# Nanobody substitutions against an RCK N-terminal domain-containing protein

The target is an RCK N-terminal domain-containing protein.

Target sequence: MLIFGHPLINMQKFSHYKNIFIKTNVNCFDYNEQNIKSAKEEKVDFAIYVKNDDEVLLSNALGAKYILIEDENLAKIASKMAEFYMFDSKILFLLDNLENNLKKAYELSVDGVCLKSHIRQS

Starting nanobody, numbered sequentially along the chain: EVKLVESGGGLVQPGGSLRLSCAASGFTVSTNIMGWYRQTPGKQRDLVADIYKSGITRYGDSVKGRFTISRDNTKNTVYLQMNSLKPEDTAVYYCARHDFTGDAATTYWGQGTQVTVSS

Backbone model:
């Protein structure tokens, strides 16, 4: 299980995208095909906040490194899709804190978790 | 009960066209991920086309530009329009519904319809 945001675990940094990509970071934004096109053209890593199962499927097909999910039911669906379609993208469940939430993430069968505080404002 | 019934297969000459139909019952096609797959003897089933809940479509590389997946929500039916058919398109074609909402991922399959492209 991947864990983004634990102080003792060294993982790639995430940044919320507004208008400038950070080449060393995973650039995070809501599902937006113009932003996806731009990220692919600049060859940067990106992650997408998804709200429904179409966005999960399309985010993987369009080359997102991570798929960021806040809703538990969507995370369960996305994990099954990822296994069925053999996603290259990793499913990350968004958490406010790690306490008492890792068991839930394991039960959702997600690839990992990401603390919301790990995603830096840009 | 979930049922998928394919029709429209047959024998056709190279360069010809066929339209496959998949009549669905027990669920609504517009609120499900639907697809067409094909299988030749000795090989696994290959994705031909998907249609997502939003209406967005995806195609296998070998059929892109020649085949079109669509649906008619009033008839609860999914179609595959196949144009410019080649001998390599000869296969059994299956309609599929993918359901990821239960405890396990479930795919519902039709019985298949044979498409043969031959001179």
């Amino acid at each position: 299980m991947l864990i983004f945001g634990h102080p003792l675990i060294n993982m790639q940094k995430f940044s919320h995208y507004k208008n400038i990509f950070i080449k060393t970071n995973v650039n995070c934004f809501d599902y937006n095909e113009q932003n996806i096109k731009s990220a692919k053209e600049e060859k940067v890593d990106f992650a997408i906040y998804v709200k429904n199962d179409d966005e999960v499927l399309l985010s993987n097909a369009l080359g997102a490194k991570y798929i960021l999910i806040e809703d538990e039911n969507l995370a369960k669906i996305a994990s099954k899709m990822a296994e069925f379609y053999m996603f290259d993208s990793k499913i990350l469940f968004l958490l406010d804190n790690l306490e008492n939430n890792l068991k839930k993430a394991y039960e959702l069968s997600v690839d990992g978790v990401c603390l919301k505080s790990h995603i830096r404002q840009s | 009960e979930v049922k998928l019934v394919e029709s429209g297969g047959g024998l056709v000459q190279p360069g010809g066209s066929l339209r496959l139909s998949c009549a669905a019952s027990g669920f609504t096609v517009s609120t499900n991920i639907m697809g067409w797959y094909r299988q030749t003897p000795g090989k696994q089933r290959d994705l031909v086309a998907d249609i997502y809940k939003s209406g967005i479509t995806r195609y296998g590389d070998s059929v892109k530009g020649r085949f079109t997946i669509s649906r008619d929500n009033t008839k609860n039916t999914v179609y595959l329009q196949m144009n410019s058919l080649k001998p390599e398109d000869t296969a059994v074609y299956y309609c599929a519904r993918h359901d990821f909402t239960g405890d396990a991922a479930t795919t519902y399959w039709g019985q298949g319809t044979q498409v043969t492209v031959s001179s």

All structures and effects on binding described here are computed, not measured.

## Tyr52Asn and Gly102Lys

Predicted affinity falls when the starting binder receives Tyr52Asn in its CDR2 loop and Gly102Lys in CDR3. Originally, Tyr52 rests against target Leu57, and the Gly102 backbone hydrogen-bonds to target Lys80. The variant cannot be placed reliably. Losing the aromatic ring or putting a positive charge near Lys80 could each be responsible. The starting design remains the incumbent.

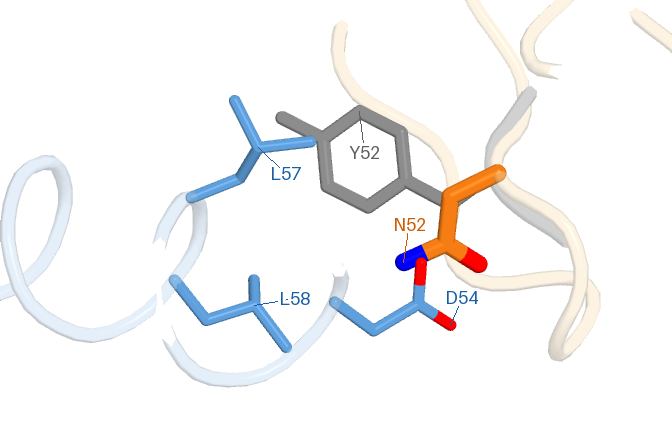
Tyr52Asn, overlaid on the earlier pose, with the old side chain gray, the new one orange, and target Asp54, Leu57 and Leu58 blue. Each close-up shows one of several predicted models, with close polar atoms joined by dashes; the text goes by what most predictions agree on, which may be fewer bonds.

## Val29Asn and Gly102Ala

Val29Asn in CDR1 with Gly102Ala in CDR3 is expected to enhance affinity greatly, and this variant becomes the incumbent. Ala102 keeps the backbone hydrogen bond to target Lys80 and adds packing against target Asn73 and Lys76, suggesting that a methyl group fits well here. Position 29 makes no lasting contact in either form, although an indirect contribution cannot be excluded. Elsewhere, binder Thr31 engages target Asp53 and Ile33 meets target Phe84, while Ser54 loses its backbone hydrogen bond to target Asp54 and Phe100 leaves target Tyr85.

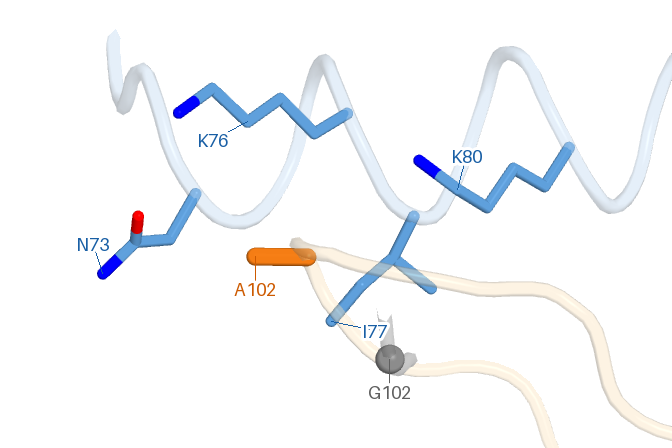
Gly102Ala near target Asn73, Lys76, Ile77 and Lys80, with the old binder overlaid on the new pose.

## Asp50Pro and Ala102Thr

Combining Asp50Pro in CDR2 with Ala102Thr is predicted to be severely damaging. In the incumbent, Asp50 only grazes target Phe84 and Tyr85, whereas Ala102 fits against target Asn73 and Lys76. No dependable complex emerges for the variant. Proline may distort the strand leading into CDR2, or branched threonine may crowd the alanine site. Neither is kept.

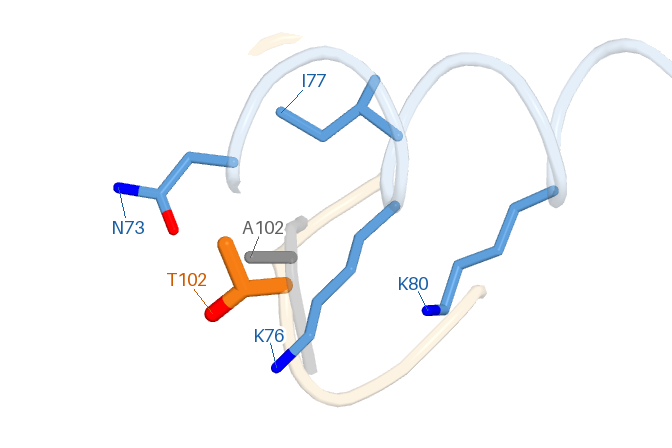
Ala102Thr beside target Asn73, Lys76, Ile77 and Lys80.

## Ala104Gly

With Ala104Gly alone in CDR3, predicted affinity is much lower, so the incumbent stands. Both residues make only marginal contact with target Lys80. However, binder Ala102 loses its backbone hydrogen bond to that lysine, and Tyr52 loses one to the backbone of target Asp54. The effect appears indirect, perhaps because flexible glycine loosens the loop.

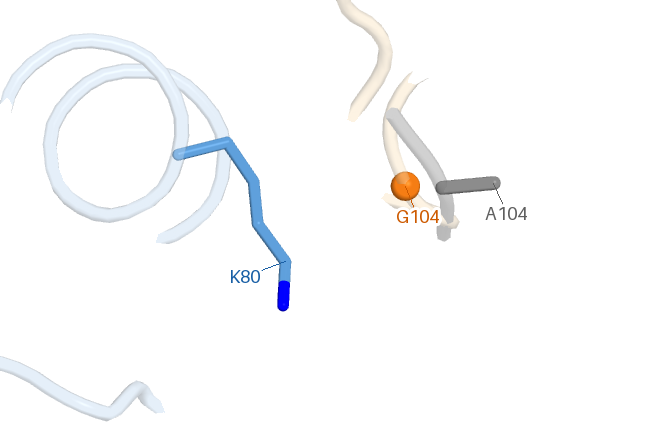
Ala104Gly and target Lys80.

## Lys53Arg and Ala105Gly

Lys53Arg in CDR2 with Ala105Gly in CDR3 is strongly disfavored by the calculation and is set aside. Binder Lys53 forms a salt bridge with target Asp53, and arginine extends this to target Asp54. Gly105, however, gives up most of alanine's contact with target Lys80. Binder Ile33 also leaves target Phe84, and Tyr52 loses both its packing against target Met81 and its hydrogen bond to the Asp54 backbone. A looser CDR3 may outweigh the added charge pairing.

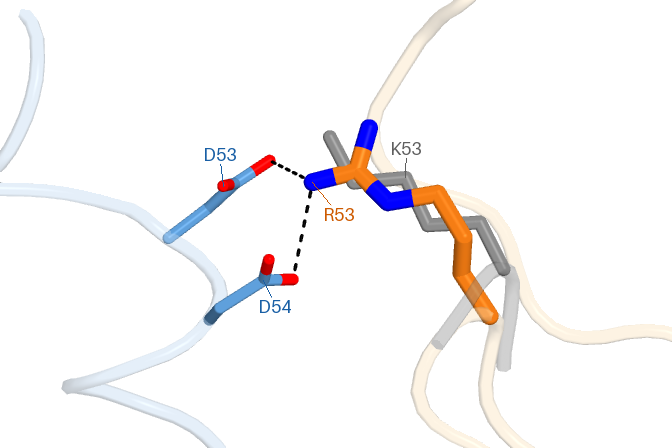
Lys53Arg with target Asp53 and Asp54.

## Asp50Ala and Ile56Tyr

Predicted affinity falls steeply with the CDR2 substitutions Asp50Ala and Ile56Tyr, leaving the incumbent unchanged. Before the change, Ile56 lies against target Leu57 and Leu58, and Asp50 skirts target Phe84 and Tyr85. The variant's placement is too uncertain to assign contacts. Tyrosine may be too bulky beside the leucines, or Asp50 may help shape the binder.

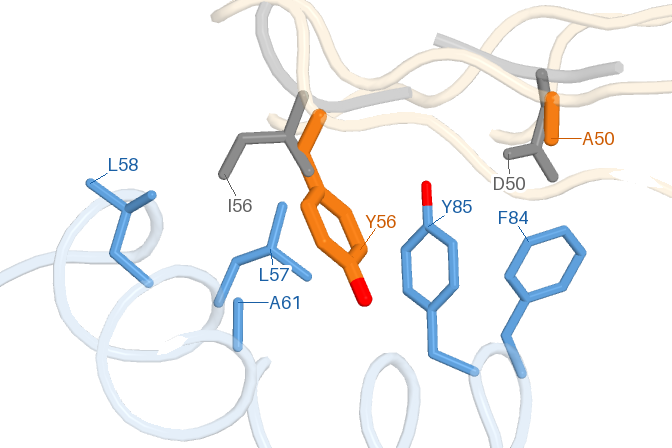
Ile56Tyr and Asp50Ala with target Leu57, Leu58, Ala61, Phe84 and Tyr85.

## Thr101Leu and Ala105Asp

The CDR3 pair Thr101Leu and Ala105Asp is expected to reduce affinity and is not retained. Leu101 packs against target Ile77, which threonine only brushes. Asp105, though, trades alanine's contact with target Lys80 for a position near target Glu83, where like charges probably repel. Binder Ser54 and Ile56 gain contacts with target Asp54, but Tyr52 loses its hydrogen bond to that residue's backbone, and Thr31 disengages from target Asp53.

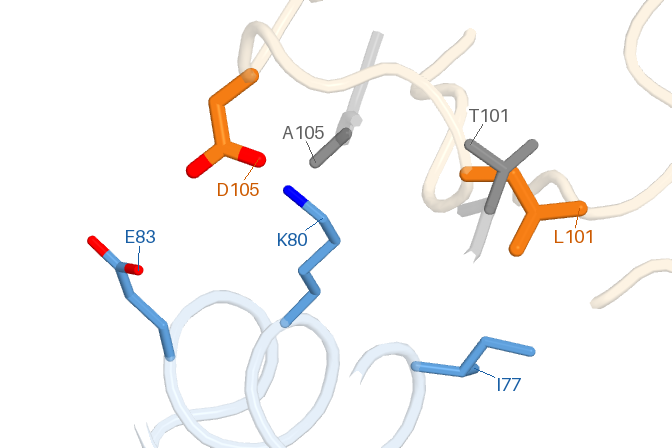
Thr101Leu and Ala105Asp near target Ile77, Lys80 and Glu83.

## Thr31Lys

Thr31Lys in CDR1 gives far lower predicted affinity, and threonine stays. Thr31 hydrogen-bonds to target Asp53 and nestles against it and target Ile77 and Met81. Lysine makes a salt bridge with Asp53 but no longer touches Met81. Binder Tyr52 also loses its hydrogen bonds and packing with target Asp54, although Ser54 gains a hydrogen bond there. The long side chain seems to disturb a close fit that its salt bridge cannot replace.

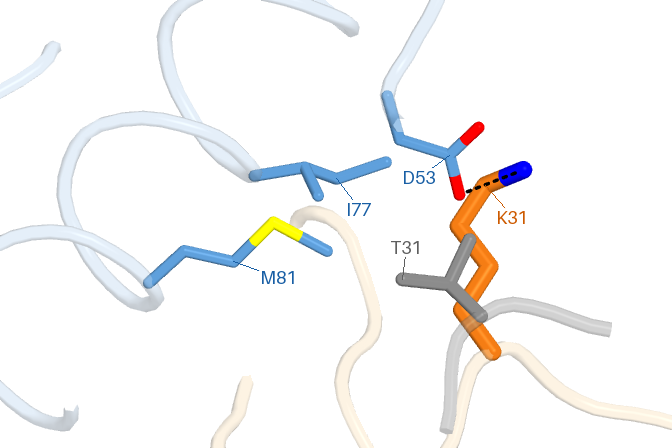
Thr31Lys among target Asp53, Ile77 and Met81.

## Ile33Val and Lys53Arg

Predicted affinity rises with Ile33Val in CDR1 and Lys53Arg in CDR2, and both enter the incumbent. The smaller valine preserves contact with target Phe84 and Tyr85. Arginine's broad guanidinium group pairs with both target Asp53 and Asp54, whereas lysine reaches only Asp53. This is a plausible source of the gain, though neither substitution is tested alone. The result also points to Ala105Gly as the likelier liability in the earlier arginine variant.

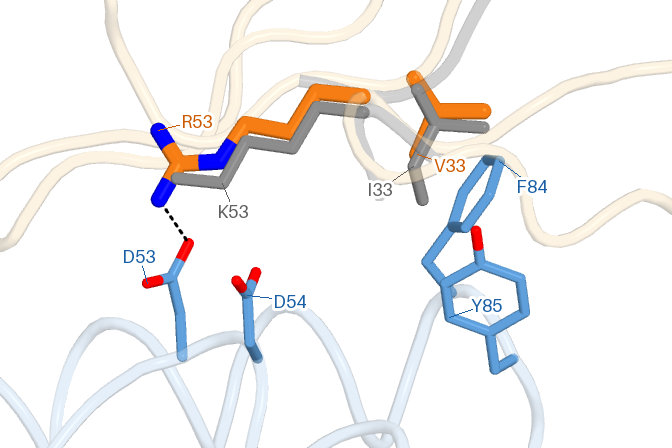
Ile33Val and Lys53Arg with target Asp53, Asp54, Phe84 and Tyr85.

## Val33Trp and Arg53Asn

The calculation disfavors Val33Trp with Arg53Asn, so the incumbent holds. Tryptophan keeps contact with target Tyr85 but exchanges target Phe84 for Leu57. Short, neutral Asn53 forfeits the salt bridges to the target aspartates. Binder Thr31 and Tyr52 lose target Met81, and Tyr52 loses a hydrogen bond to target Asp54. New contacts from binder Asp50 and Phe100 to Tyr85, and from Ser54 to Asp54, apparently do not compensate.

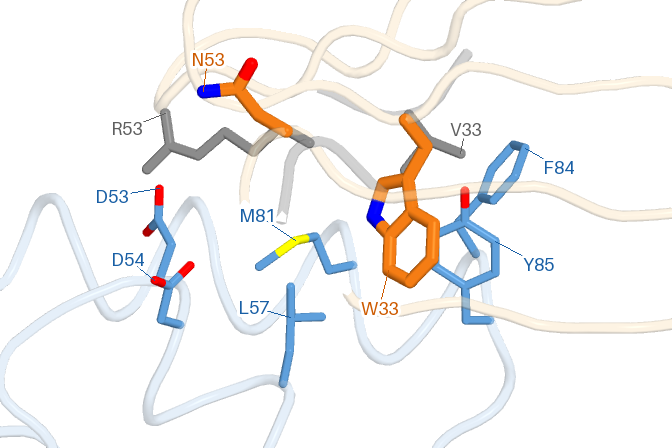
Val33Trp and Arg53Asn with target Asp53, Asp54, Leu57, Met81, Phe84 and Tyr85.

## Ser54Lys and Arg58Lys

Ser54Lys and Arg58Lys, both in CDR2, are expected to reduce affinity sharply and are dropped. Where serine just touches target Asp54, Lys54 reaches target Leu58. Lys58, however, loses arginine's packing against target Tyr85, possibly because a flat guanidinium group suits the ring better than an amine does. Binder Tyr52 also parts from target Met81, and Ile56 from target Leu57.

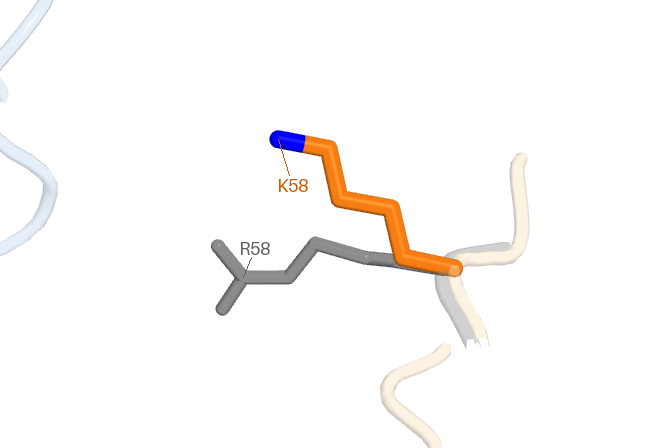
Arg58Lys, with the old binder overlaid on the new pose and no target residue near enough to draw.

## Gly55Ile

Gly55Ile in CDR2 is predicted to be advantageous and yields a new incumbent. Glycine has no stable target contact, whereas isoleucine lies against target Leu58, taking over that contact from binder Ile56. Binder Arg53 additionally packs against target Asp54. The gain belongs to this single substitution and probably reflects better burial of the hydrophobic leucine.

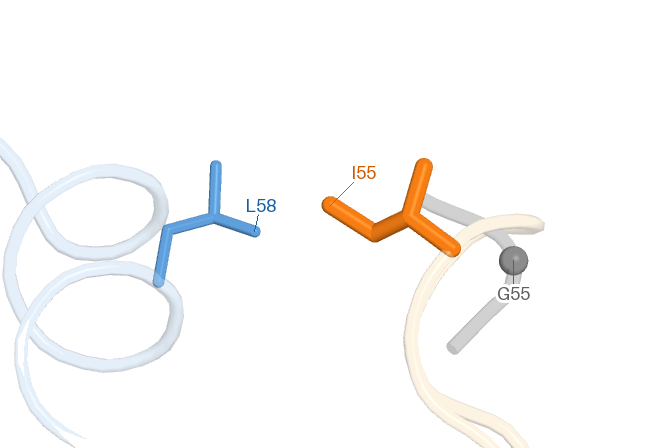
Gly55Ile beside target Leu58.

## Arg53Ile and Thr101Gly

A variant carrying Arg53Ile and Thr101Gly has much lower predicted affinity and does not replace the incumbent. Isoleucine cannot form arginine's salt bridges with target Asp53 and Asp54 and scarcely reaches the latter. Binder Ile55 also loses target Leu58. Gly101 gains a backbone hydrogen bond to target Lys80, which threonine only skims, but the lost charge pairing, perhaps with added CDR3 flexibility, seems to dominate.

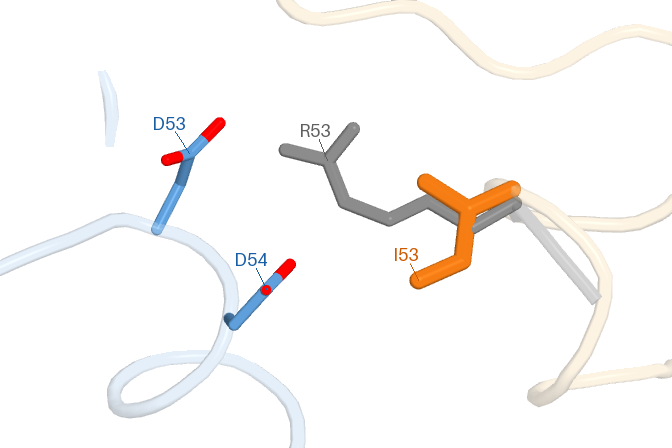
Arg53Ile with target Asp53 and Asp54.

## Val33Glu and Ile55Val

Together, Val33Glu and Ile55Val are predicted to be highly damaging, and neither is carried forward. Glu33 retains target Tyr85 but loses Phe84, and its charge is probably ill suited to this aromatic patch. Val55 appears too short to hold target Leu58, which returns to binder Ile56. Binder Phe100 gains contact with Tyr85, while Thr31 loses its hold on target Asp53 and Met81.

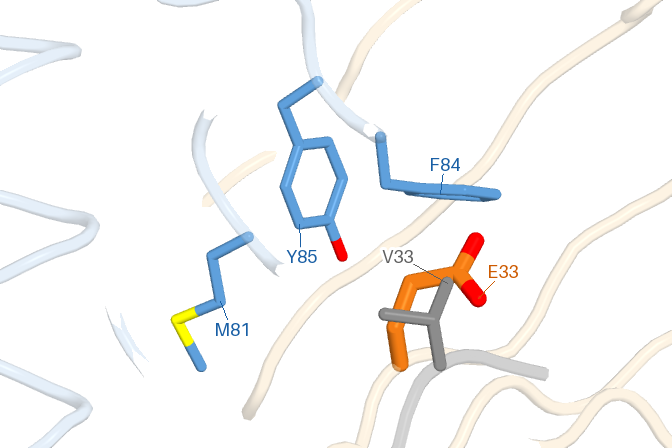
Val33Glu near target Met81, Phe84 and Tyr85.

## Ile55Val and Thr101Phe

Pairing Ile55Val with Thr101Phe lowers predicted affinity, and the incumbent is retained. Valine again loses contact with target Leu58. Despite its size, Phe101 remains as peripheral to target Ile77 and Lys80 as threonine. Binder Arg53 stops packing against target Asp54, as does Ala105 against Lys80, so the ring appears to offer little in return.

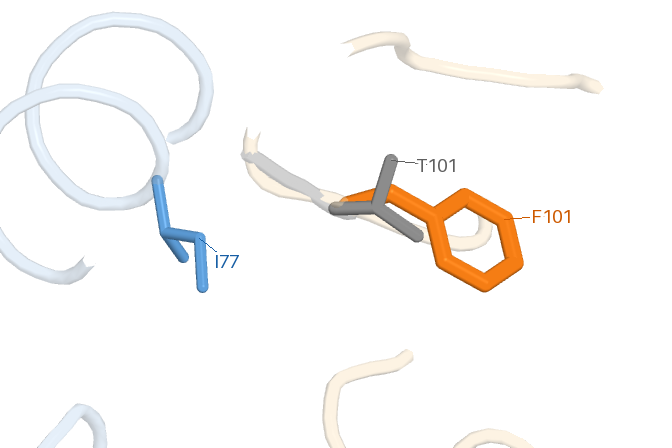
Thr101Phe and target Ile77.

## The resulting design

The best design carries Val29Asn, Ile33Val, Lys53Arg, Gly55Ile and Gly102Ala. Its predicted affinity is much higher than that of the starting nanobody, and its interface is modelled with confidence.

Final sequence: EVKLVESGGGLVQPGGSLRLSCAASGFTNSTNVMGWYRQTPGKQRDLVADIYRSIITRYGDSVKGRFTISRDNTKNTVYLQMNSLKPEDTAVYYCARHDFTADAATTYWGQGTQVTVSS

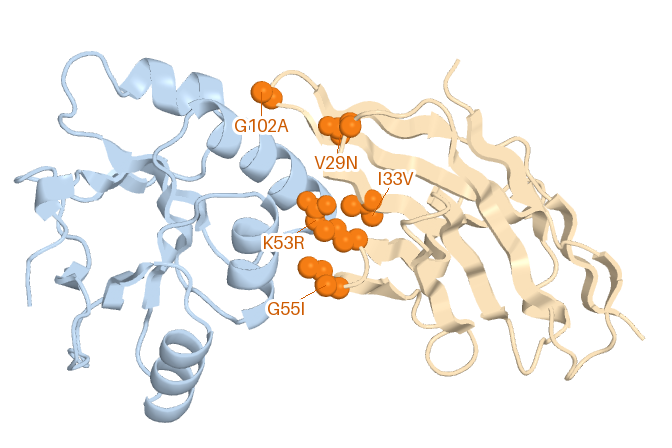
The whole final complex, with the target pale blue, the binder pale orange and side chains that differ from the start as orange spheres.

## What the target wants from a binder

On this helical surface, the predictions favor polar partners for target Asp53 and Asp54. Binder Arg53 supplies salt bridges, while compact Thr31 and aromatic Tyr52 supply hydrogen bonds and also cover target Met81. The neighbouring hydrophobic surface favors close packing: binder Tyr52 on target Leu57, Ile55 on Leu58, Val33, His98 and Phe100 around Phe84, and Val33, Ile56 and Arg58 around Tyr85. Near target Lys80, which Phe100 also contacts, alanine is preferred at binder positions 102, 104 and 105.

The calculations argue most directly against lysine at binder position 31 and glycine at 104. With less certainty, because the substitutions come in pairs, they discourage an uncharged residue at 53, bulk or negative charge at 33, shortening 55, glycine or aspartate at 105, enlarging Ala102, and replacing Asp50, Tyr52, Ile56 or Arg58. A new contact tends to be favored only when most of the surrounding packing and hydrogen bonding survives.